The starting design is a 92-residue minibinder against an archaeal Mut7-C RNase domain-containing protein.

Target sequence: MKLLCDHMLGSLARWLRFMGYDTAYPPPGPDRELVDCARREGRILLTRDKELAARVSGSVQVRSDDLEEQIREVAAVLRLRLVDPLSRCSLCNEILSPVPADDVKSFVPEGVRSRHHEFWRCPSCRRVYWQGSHWDKMVERLNHLDLPRTH

Starting design: NDNYPGMILIVKLPDDEGVTEEHVEEVIDKLKEKFKGEGVEVEAKIFFDEDGNLNSSLFFSEDDFEDFDDMLDFLEKLYKKFLEELEKVLNQ

The predicted pose of the binder on its target:
């Protein structure tokens, strides 16, 4: 399943990527370009625009302006779950690659390396991620939304 | 303070524009000064990768941000500002 968020849904796109979903978030532009991208790439359009949602078959109107309710709403309609929170870069939508532990000691702080042994890197933006305190907070917020579990 | 947000920025410097460690150190000093004035302590390391290319890692404390989106916004701002300052340093 591939998703496309309109320009009003930037935070939602980042969280859907964190949940493991391929989610495009293009810059603002004409609605025609957005619809063409969705069709060309086989993406489900997510939009707050009622008229746009009505014109595009299979799209989802996102009614809430609250992020957690947006996630709950979209997940209910599309049956989304927390798949793999370190599979995709929340900023770039690229698939993350594991980084060997020996490769991280030159650029990751010692305090982090002493506590964490698994790291992931975005091949596009080169950002490096690990399961830190923010990861725990995000997983906990998603768990409180009663999303389907992987098991 | 060990409270890192579980994310860092890696910037790979171009190898065909004459970027030196001194250039990168100057950029990092400018970034640290700018964001300290905004209440964010930026830390950095300079390193060479396996191909011999110059890189910088940049990181900050989670304590300076309220949530995940604010931290991601800062990462994007930090990268953009790094590139801006690098351009200025190289054009001096």
């Amino acid at each position: 399943m591939k998703l496309l968020c309109d320009h009003m849904l930037g935070s939602l796109a980042r969280w859907l990527r964190f949940m493991g979903y391929d989610t495009a978030y293009p810059p603002p532009g004409p609605d025609r370009e957005l619809v063409d991208c969705a069709r060309r790439e086989g993406r489900i359009l997510l939009t707050r625009d009622k008229e746009l949602a009505a014109r595009v078959s299979g799209s989802v109107q996102v009614r809430s302006d609250d992020l957690e309710e947006q996630i709950r709403e979209v997940a209910a309609v599309l049956r989304l779950r927390l798949v793999d929170p370190l599979s995709r870069c929340s900023l770039c939508n690229e698939i993350l690659s594991p980084v060997p532990a020996d490769d991280v000691k030159s650029f990751v702080p010692e305090g982090v390396r002493s506590r964490h042994h698994e790291f992931w890197r975005c091949p596009s933006c080169r950002r490096v991620y690990w399961q830190g305190s923010h990861w725990d907070k995000m997983v906990e917020r998603l768990n409180h939304l009663d999303l389907p579990r992987t098991h | 303070n060990d409270n890192y947000p579980g994310m860092i920025l890696i910037v790979k410097l171009p190898d065909d524009e004459g970027v030196t460690e001194e250039h990168v150190e100057e950029v990092i000093d400018k970034l640290k000064e700018k964001f300290k004035g905004e209440g964010v302590e930026v830390e950095a390391k300079i390193f060479f990768d396996e191909d011999g290319n110059l890189n910088s890692s940049l990181f900050f404390s989670e304590d300076d941000f309220e949530d995940f989106d604010d931290m991601l916004d800062f990462l994007e701002k930090l990268y953009k500002k790094f590139l801006e300052e690098l351009e200025k340093v190289l054009n001096q």

Every structure here is computed, and each gain, loss or tie is an estimate rather than a measurement.

The binder lays its first strand along the target's Arg126–Tyr129 strand, with backbone hydrogen bonds from binder Gly6 and Ile8 to target Trp130 and Val128. Side chains from the binder's sheet gather around target Phe107. Its second helix covers target Trp15, Leu91 and His134, and forms salt bridges to target Arg14 through Asp69, Asp73 and Glu76. This design is the first baseline, and each new design mutates the baseline current at the time.

With p.Ile8Ala and p.Lys45Leu, predicted affinity rises. In the binder's first strand, Ala8 gives up contact with target Phe107 but keeps the backbone bond to Val128 and the packing on Trp130. In the second strand, Leu45 trades a hydrogen bond to target Val108 for nonpolar contact and removes a positive charge near target Arg113. Either change could be responsible, and both enter the baseline.

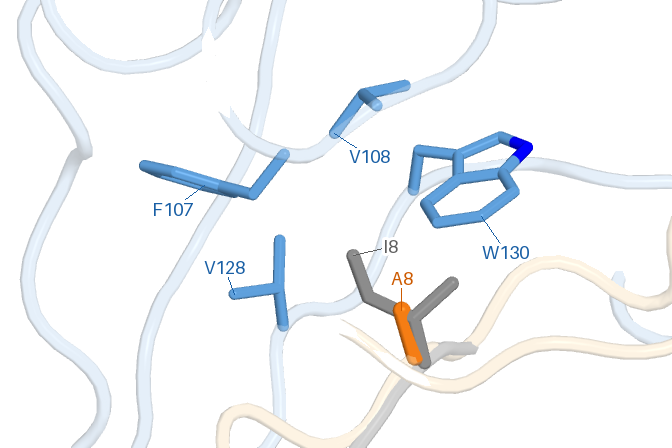
Position 8 in p.Ile8Ala, with the old side chain gray, the new one orange, and target Phe107, Val108, Val128 and Trp130 blue. Each close-up shows one of several predicted models, with close polar atoms joined by dashes; only those that persist from model to model count as bonds in the text.

The loop mutation p.Asp67Asn makes predicted affinity fall. Binder Asp67 only grazes target Arg141, and Asn67 has no lasting partner. Removing the negative charge may weaken a longer-range attraction, though binder Asn55 also loses its hydrogen bond to target Arg126.

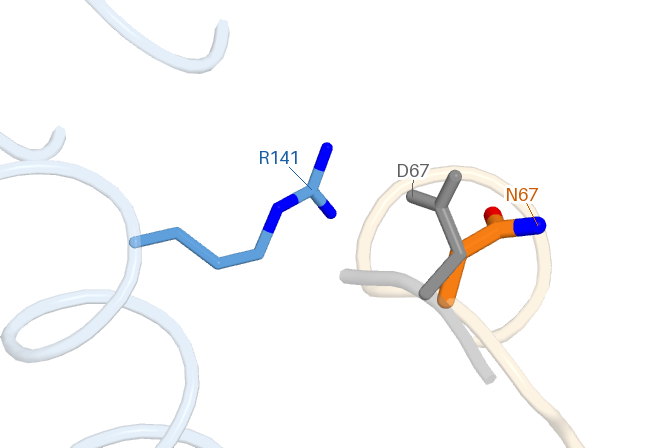
The p.Asp67Asn site beside target Arg141.

Predicted affinity falls sharply for p.Gly6Pro with p.Ile10Phe, and the complex cannot be modelled reliably. In the baseline, binder Gly6 and Ile10 pair with the backbones of target Trp130 and Arg126. Proline lacks an amide hydrogen and restricts the chain, while phenylalanine needs more room than isoleucine, so either might disturb that pairing.

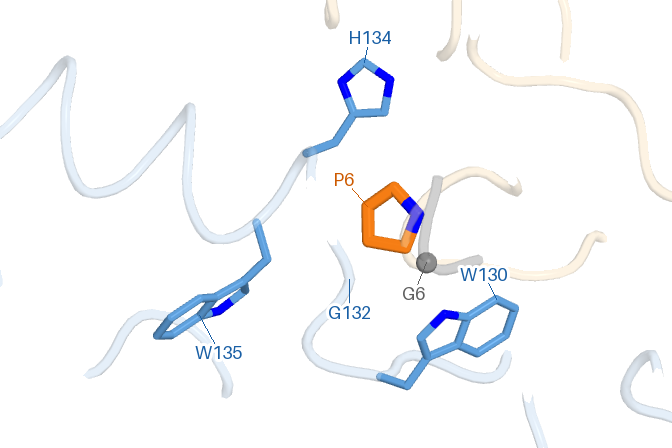
The p.Gly6Pro site with target Trp130, Gly132, His134 and Trp135.

Combining p.Leu9Phe and p.Glu50Met also brings a large fall in predicted affinity. Binder Phe9 rests on target Arg127 as the leucine did, and Met50, in a loop, removes a negative charge near target Asp103. Binder Asp2 loses contact with target Arg115, but these modest shifts do not explain so large a drop.

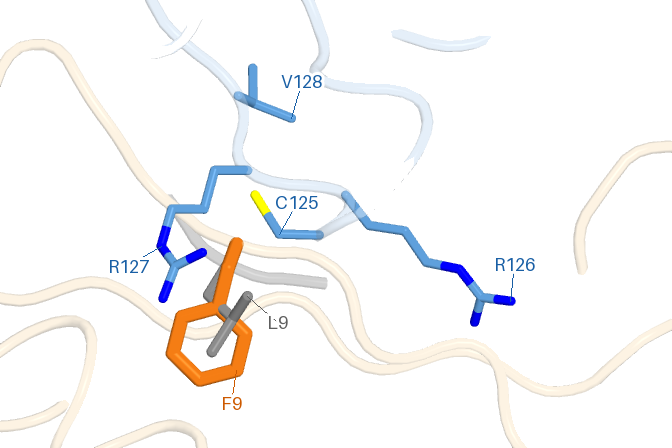
The p.Leu9Phe site against target Cys125 through Val128.

On its own, p.Gly6Met lowers predicted affinity steeply. Binder Met6 retains the backbone bond to target Trp130 and adds packing on Tyr129, His134 and Trp135, while binder Phe68 loses contact with that histidine. The new side chain may intrude where the binder's loop and helix meet the target, or the loop may need glycine's flexibility.

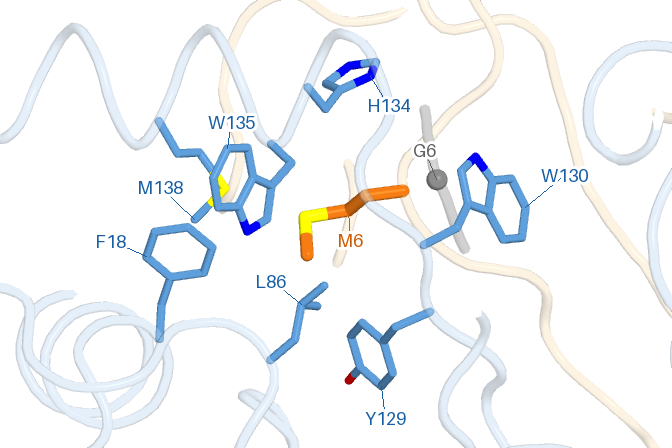
The p.Gly6Met site among target residues including Tyr129, Trp130, His134 and Trp135.

The pair p.Ile10Thr and p.Leu45Lys leaves predicted affinity about level. Binder Thr10 sheds the packing on target Phe107, Arg126 and Val128 but hydrogen-bonds to the Arg126 backbone. The restored Lys45 likewise swaps packing for bonds to the backbone of target Lys105 and Val108. Polar contacts may be compensating for nonpolar ones, and the baseline stays as it is.

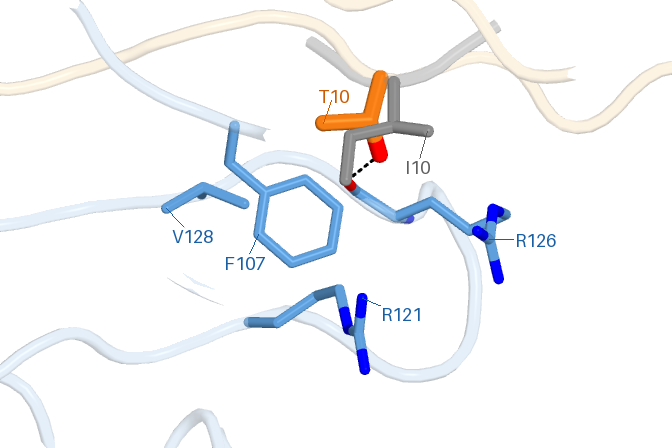
The p.Ile10Thr site with target Phe107, Arg121, Arg126 and Val128.

For p.Ile10Val plus p.Phe68Ile, predicted affinity falls. Binder Val10 no longer reaches target Val128 and loses the backbone bond to Arg126. In the binder's second helix, Ile68 keeps target Trp15, His134 and Met138 but lets go of Arg14 and Ser90. Both smaller side chains cover less surface without adding a polar bond, a plausible source of the loss.

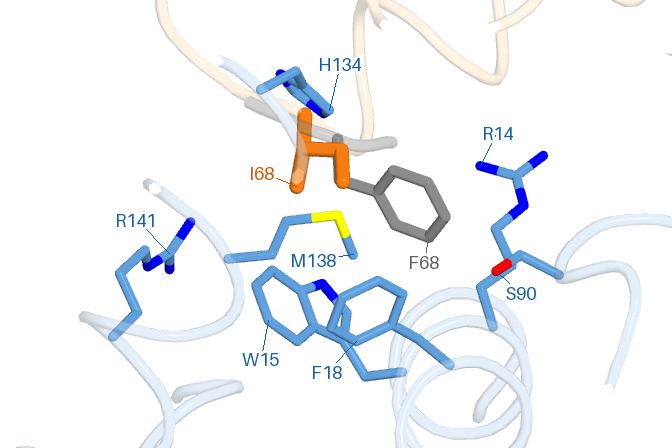
The p.Phe68Ile site among target residues including Arg14, Trp15, Ser90, His134 and Met138.

Introducing p.Ser57Leu and p.Leu75Asn lowers predicted affinity. In the binder's third strand, Leu57 still touches target Phe107 but has no hydroxyl to bond with its backbone. In the helix, Asn75 keeps contact with target Arg127 and adds a hydrogen bond to it. That gain apparently fails to cover the pair's costs, which include binder Leu45 parting from target Val108.

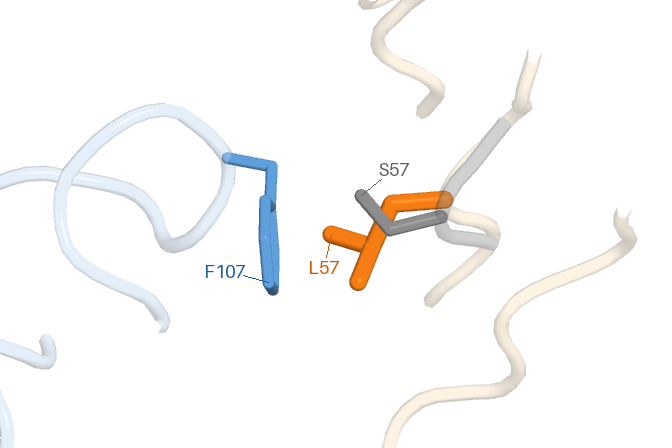
The p.Ser57Leu site next to target Phe107.

With p.Glu50Ala and p.Asn55Lys, predicted affinity falls a long way and the binder's placement becomes uncertain. Ala50 removes the charge near target Asp103, which would ordinarily seem helpful. Binder Asn55, however, hydrogen-bonds to target Arg126, and a lysine there could repel the arginine. That explanation remains a guess without a dependable structure.

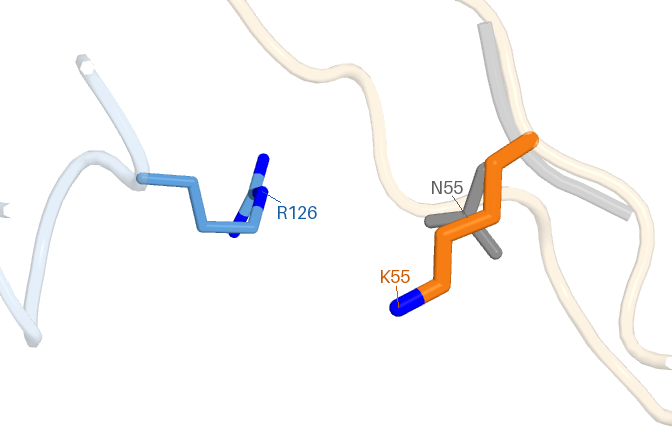
The p.Asn55Lys site near target Arg126.

A steep fall in predicted affinity follows p.Ala8Ile with p.Ser57Gly, and no convincing binding arrangement emerges. The starting design accommodates Ile8, so suspicion leans toward the glycine or the combination. Gly57 cannot supply the serine's side-chain bond to the target Phe107 backbone, and it may loosen the binder's sheet.

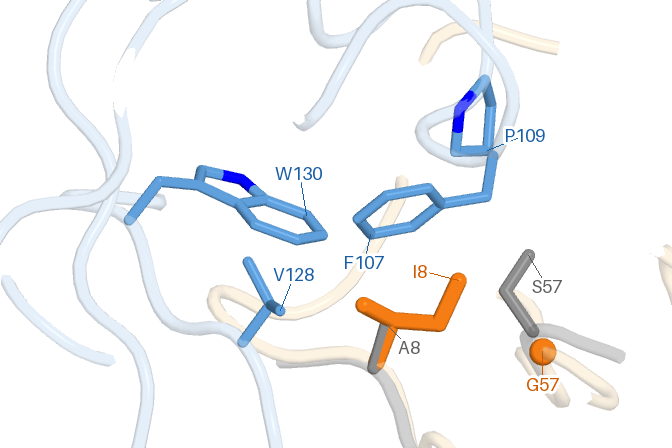
The p.Ala8Ile and p.Ser57Gly sites with target Phe107, Pro109, Val128 and Trp130.

The adjacent mutations p.Pro5Thr and p.Gly6Val send predicted affinity far down, leaving the docking unresolved. In the baseline, binder Pro5 contacts target His134 and Gly6 bonds to target Trp130. Two beta-branched residues may constrain this loop badly, consistent with the losses in the other designs that replace Gly6.

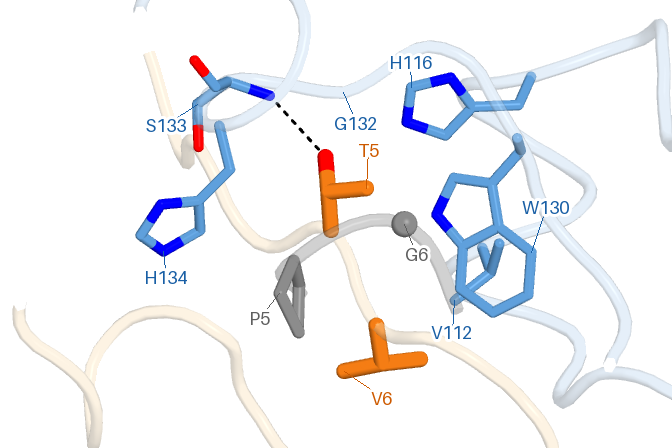
The p.Pro5Thr and p.Gly6Val sites near target residues including Trp130, Ser133 and His134.

With p.Pro5Ala alone, predicted affinity rises sharply. Binder Ala5 gives up the proline's packing and backbone bond with target His134 and merely brushes Trp130. Elsewhere, binder Asp2 gains a hydrogen bond to target Arg115, and binder Glu62 gains one to the His134 backbone. The benefit seems indirect, perhaps because a small residue without proline's ring lets the loop settle. Ala5 joins the baseline.

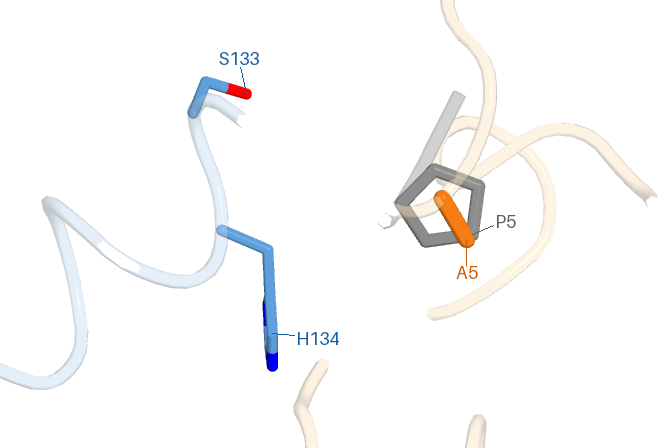
The p.Pro5Ala site beside target Ser133 and His134.

Predicted affinity falls heavily under p.Met7Phe and p.Phe47Gln. Both strand positions keep their partners, target Tyr129 for Phe7 and target Ser106 and Phe107 for Gln47. However, binder Ile10 loses its packing on target Arg126, and binder Asn55 its hydrogen bond there. A rigid ring at 7 or a polar group at 47 may shift the sheet.

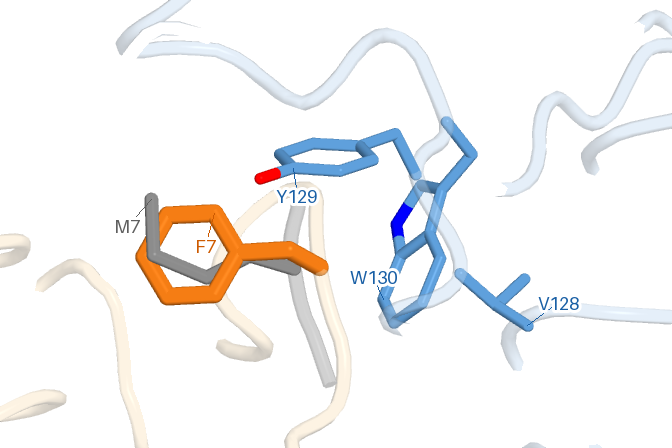
The p.Met7Phe site with target Val128, Tyr129 and Trp130.

The design carrying p.Ala5Val and p.Ala8Leu shows a fall in predicted affinity. Binder Leu8 adds packing on target Phe107, Val108 and Val128, while Val5 only skims target Trp130 and His134. The hydrogen bonds that binder Asp2 and Glu62 gained alongside Ala5 disappear, suggesting that added bulk unsettles the loop or strand.

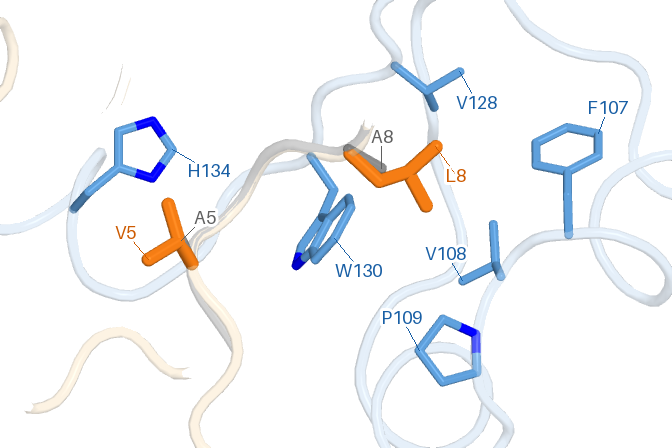
The p.Ala5Val and p.Ala8Leu sites with target residues including Phe107, Val128, Trp130 and His134.

Pairing p.Ala8Phe with p.Asp67Gly cuts predicted affinity severely. Binder Phe8 reaches the same target residues as Leu8 and keeps the backbone bond to Val128. Gly67 loses the aspartate's faint contact with target His134, along with its charge. Crowding at 8 is possible, but the earlier loss with Asn67 makes the missing aspartate a suspect too.

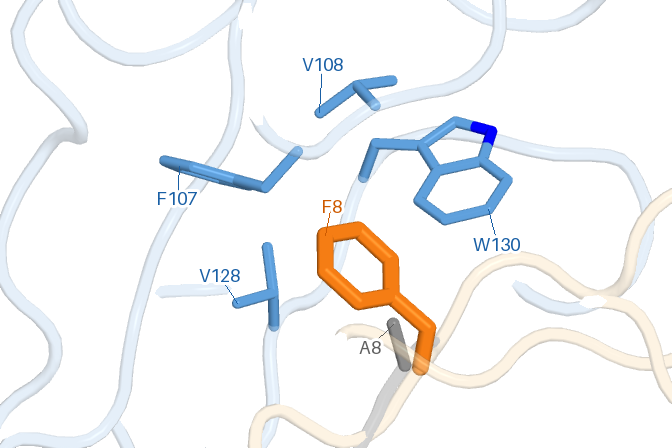
The p.Ala8Phe site with target Phe107, Val108, Val128 and Trp130.

For p.Phe47Leu with p.Glu76Phe, the fall in predicted affinity is large. Binder Leu47 still meets target Ser106 and Phe107, though without an aromatic ring. In the helix, Phe76 forfeits the salt bridge to target Arg14 and the packing on Leu91, and scarcely reaches Arg127. The broken charge pair is the clearest loss, although both mutations may contribute.

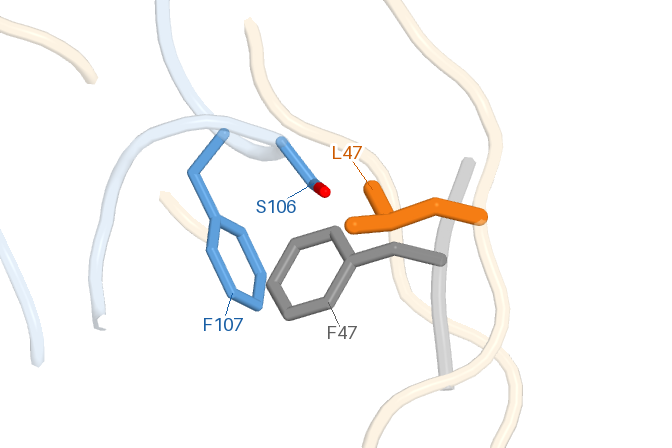
The p.Phe47Leu site against target Ser106 and Phe107.

Together, p.Leu9Gln and p.Leu75Ile raise predicted affinity. Binder Gln9 preserves the packing on target Arg127 and adds hydrogen bonds to that residue and the Cys125 backbone, while neighboring Ile10 regains its backbone bond to target Arg126. Binder Ile75 stays on target Arg127 but leaves Leu91. Glutamine's amide looks well suited to this polar strand edge, though its effect is not isolated. Both mutations pass into the baseline.

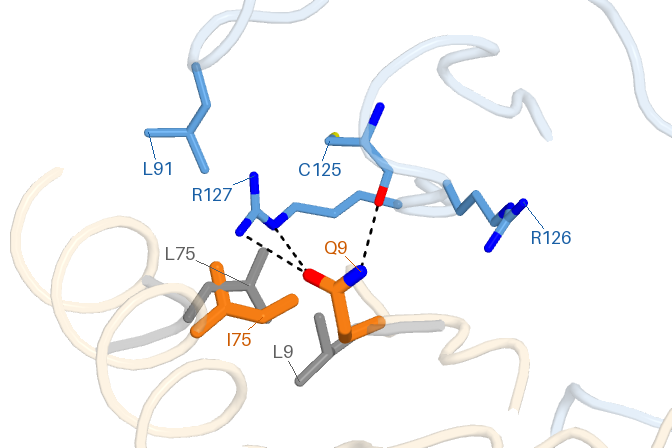
The p.Leu9Gln and p.Leu75Ile sites with target Leu91, Cys125, Arg126 and Arg127.

With p.Ala5Leu and p.Ile10Lys, predicted affinity falls markedly. Binder Leu5 gains a backbone bond to target Trp130, but Lys10 retains only target Phe107, losing the packing on Val128 and Arg126 and the backbone bond to the latter. Binder Ile75 also parts from target Arg127. A positive charge near the arginines probably fits poorly, and bulk at 5 may add to the cost.

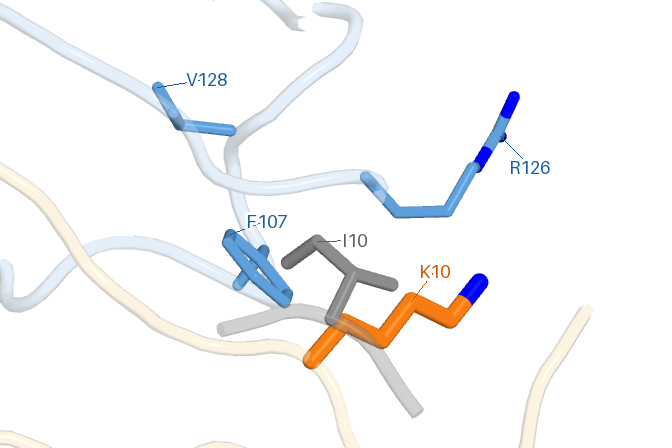
The p.Ile10Lys site with target Phe107, Arg126 and Val128.

The best design overall carries p.Pro5Ala, p.Ile8Ala, p.Leu9Gln, p.Lys45Leu and p.Leu75Ile. Its predicted affinity is far above that of the start, and its interface is modelled with confidence.

Final design: NDNYAGMAQIVKLPDDEGVTEEHVEEVIDKLKEKFKGEGVEVEALIFFDEDGNLNSSLFFSEDDFEDFDDMLDFIEKLYKKFLEELEKVLNQ

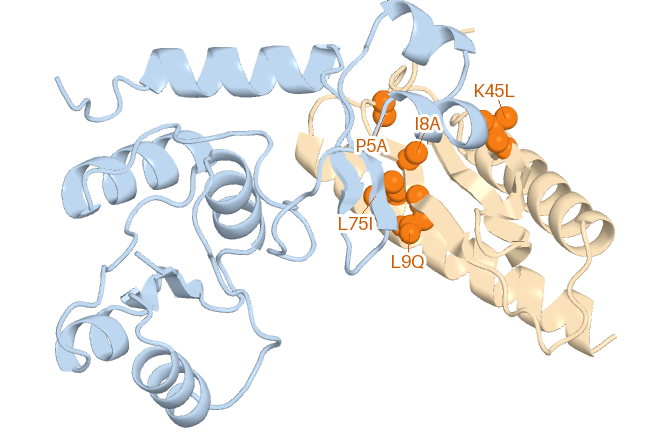
The final complex, with the target pale blue, the binder pale orange and the side chains that differ from the start as orange spheres.

The predictions favor a binder whose Gly6, Ala8 and Ile10 pair closely with the backbone of target Trp130, Val128 and Arg126. The clearest evidence supports alanine at binder position 5 and glycine at 6, since single mutations test both. Alanine at 8 and a hydrogen-bonding glutamine at 9 are favored on the evidence of paired mutations. Position 10 suits isoleucine, with threonine tolerated alongside Lys45.

Around target Phe107, the favored binder offers nonpolar Leu45, aromatic Phe47 and the small hydroxyl of Ser57. Its helix presents acidic Asp69, Asp73 and Glu76 to target Arg14, with hydrophobic Phe68, Leu72 and Ile75 against target Met138, Leu91 and Arg127 respectively. Binder Asp67 is worth keeping despite its slight contact.

The predictions argue against replacing Gly6 and, more tentatively, against bulk at binder positions 5 and 8, aromatic rings at 7 and 9, lysine near target Arg126, and loss of the Glu76 salt bridge. Extra packing alone is a poor guide here, as several designs gain it while predicted affinity falls.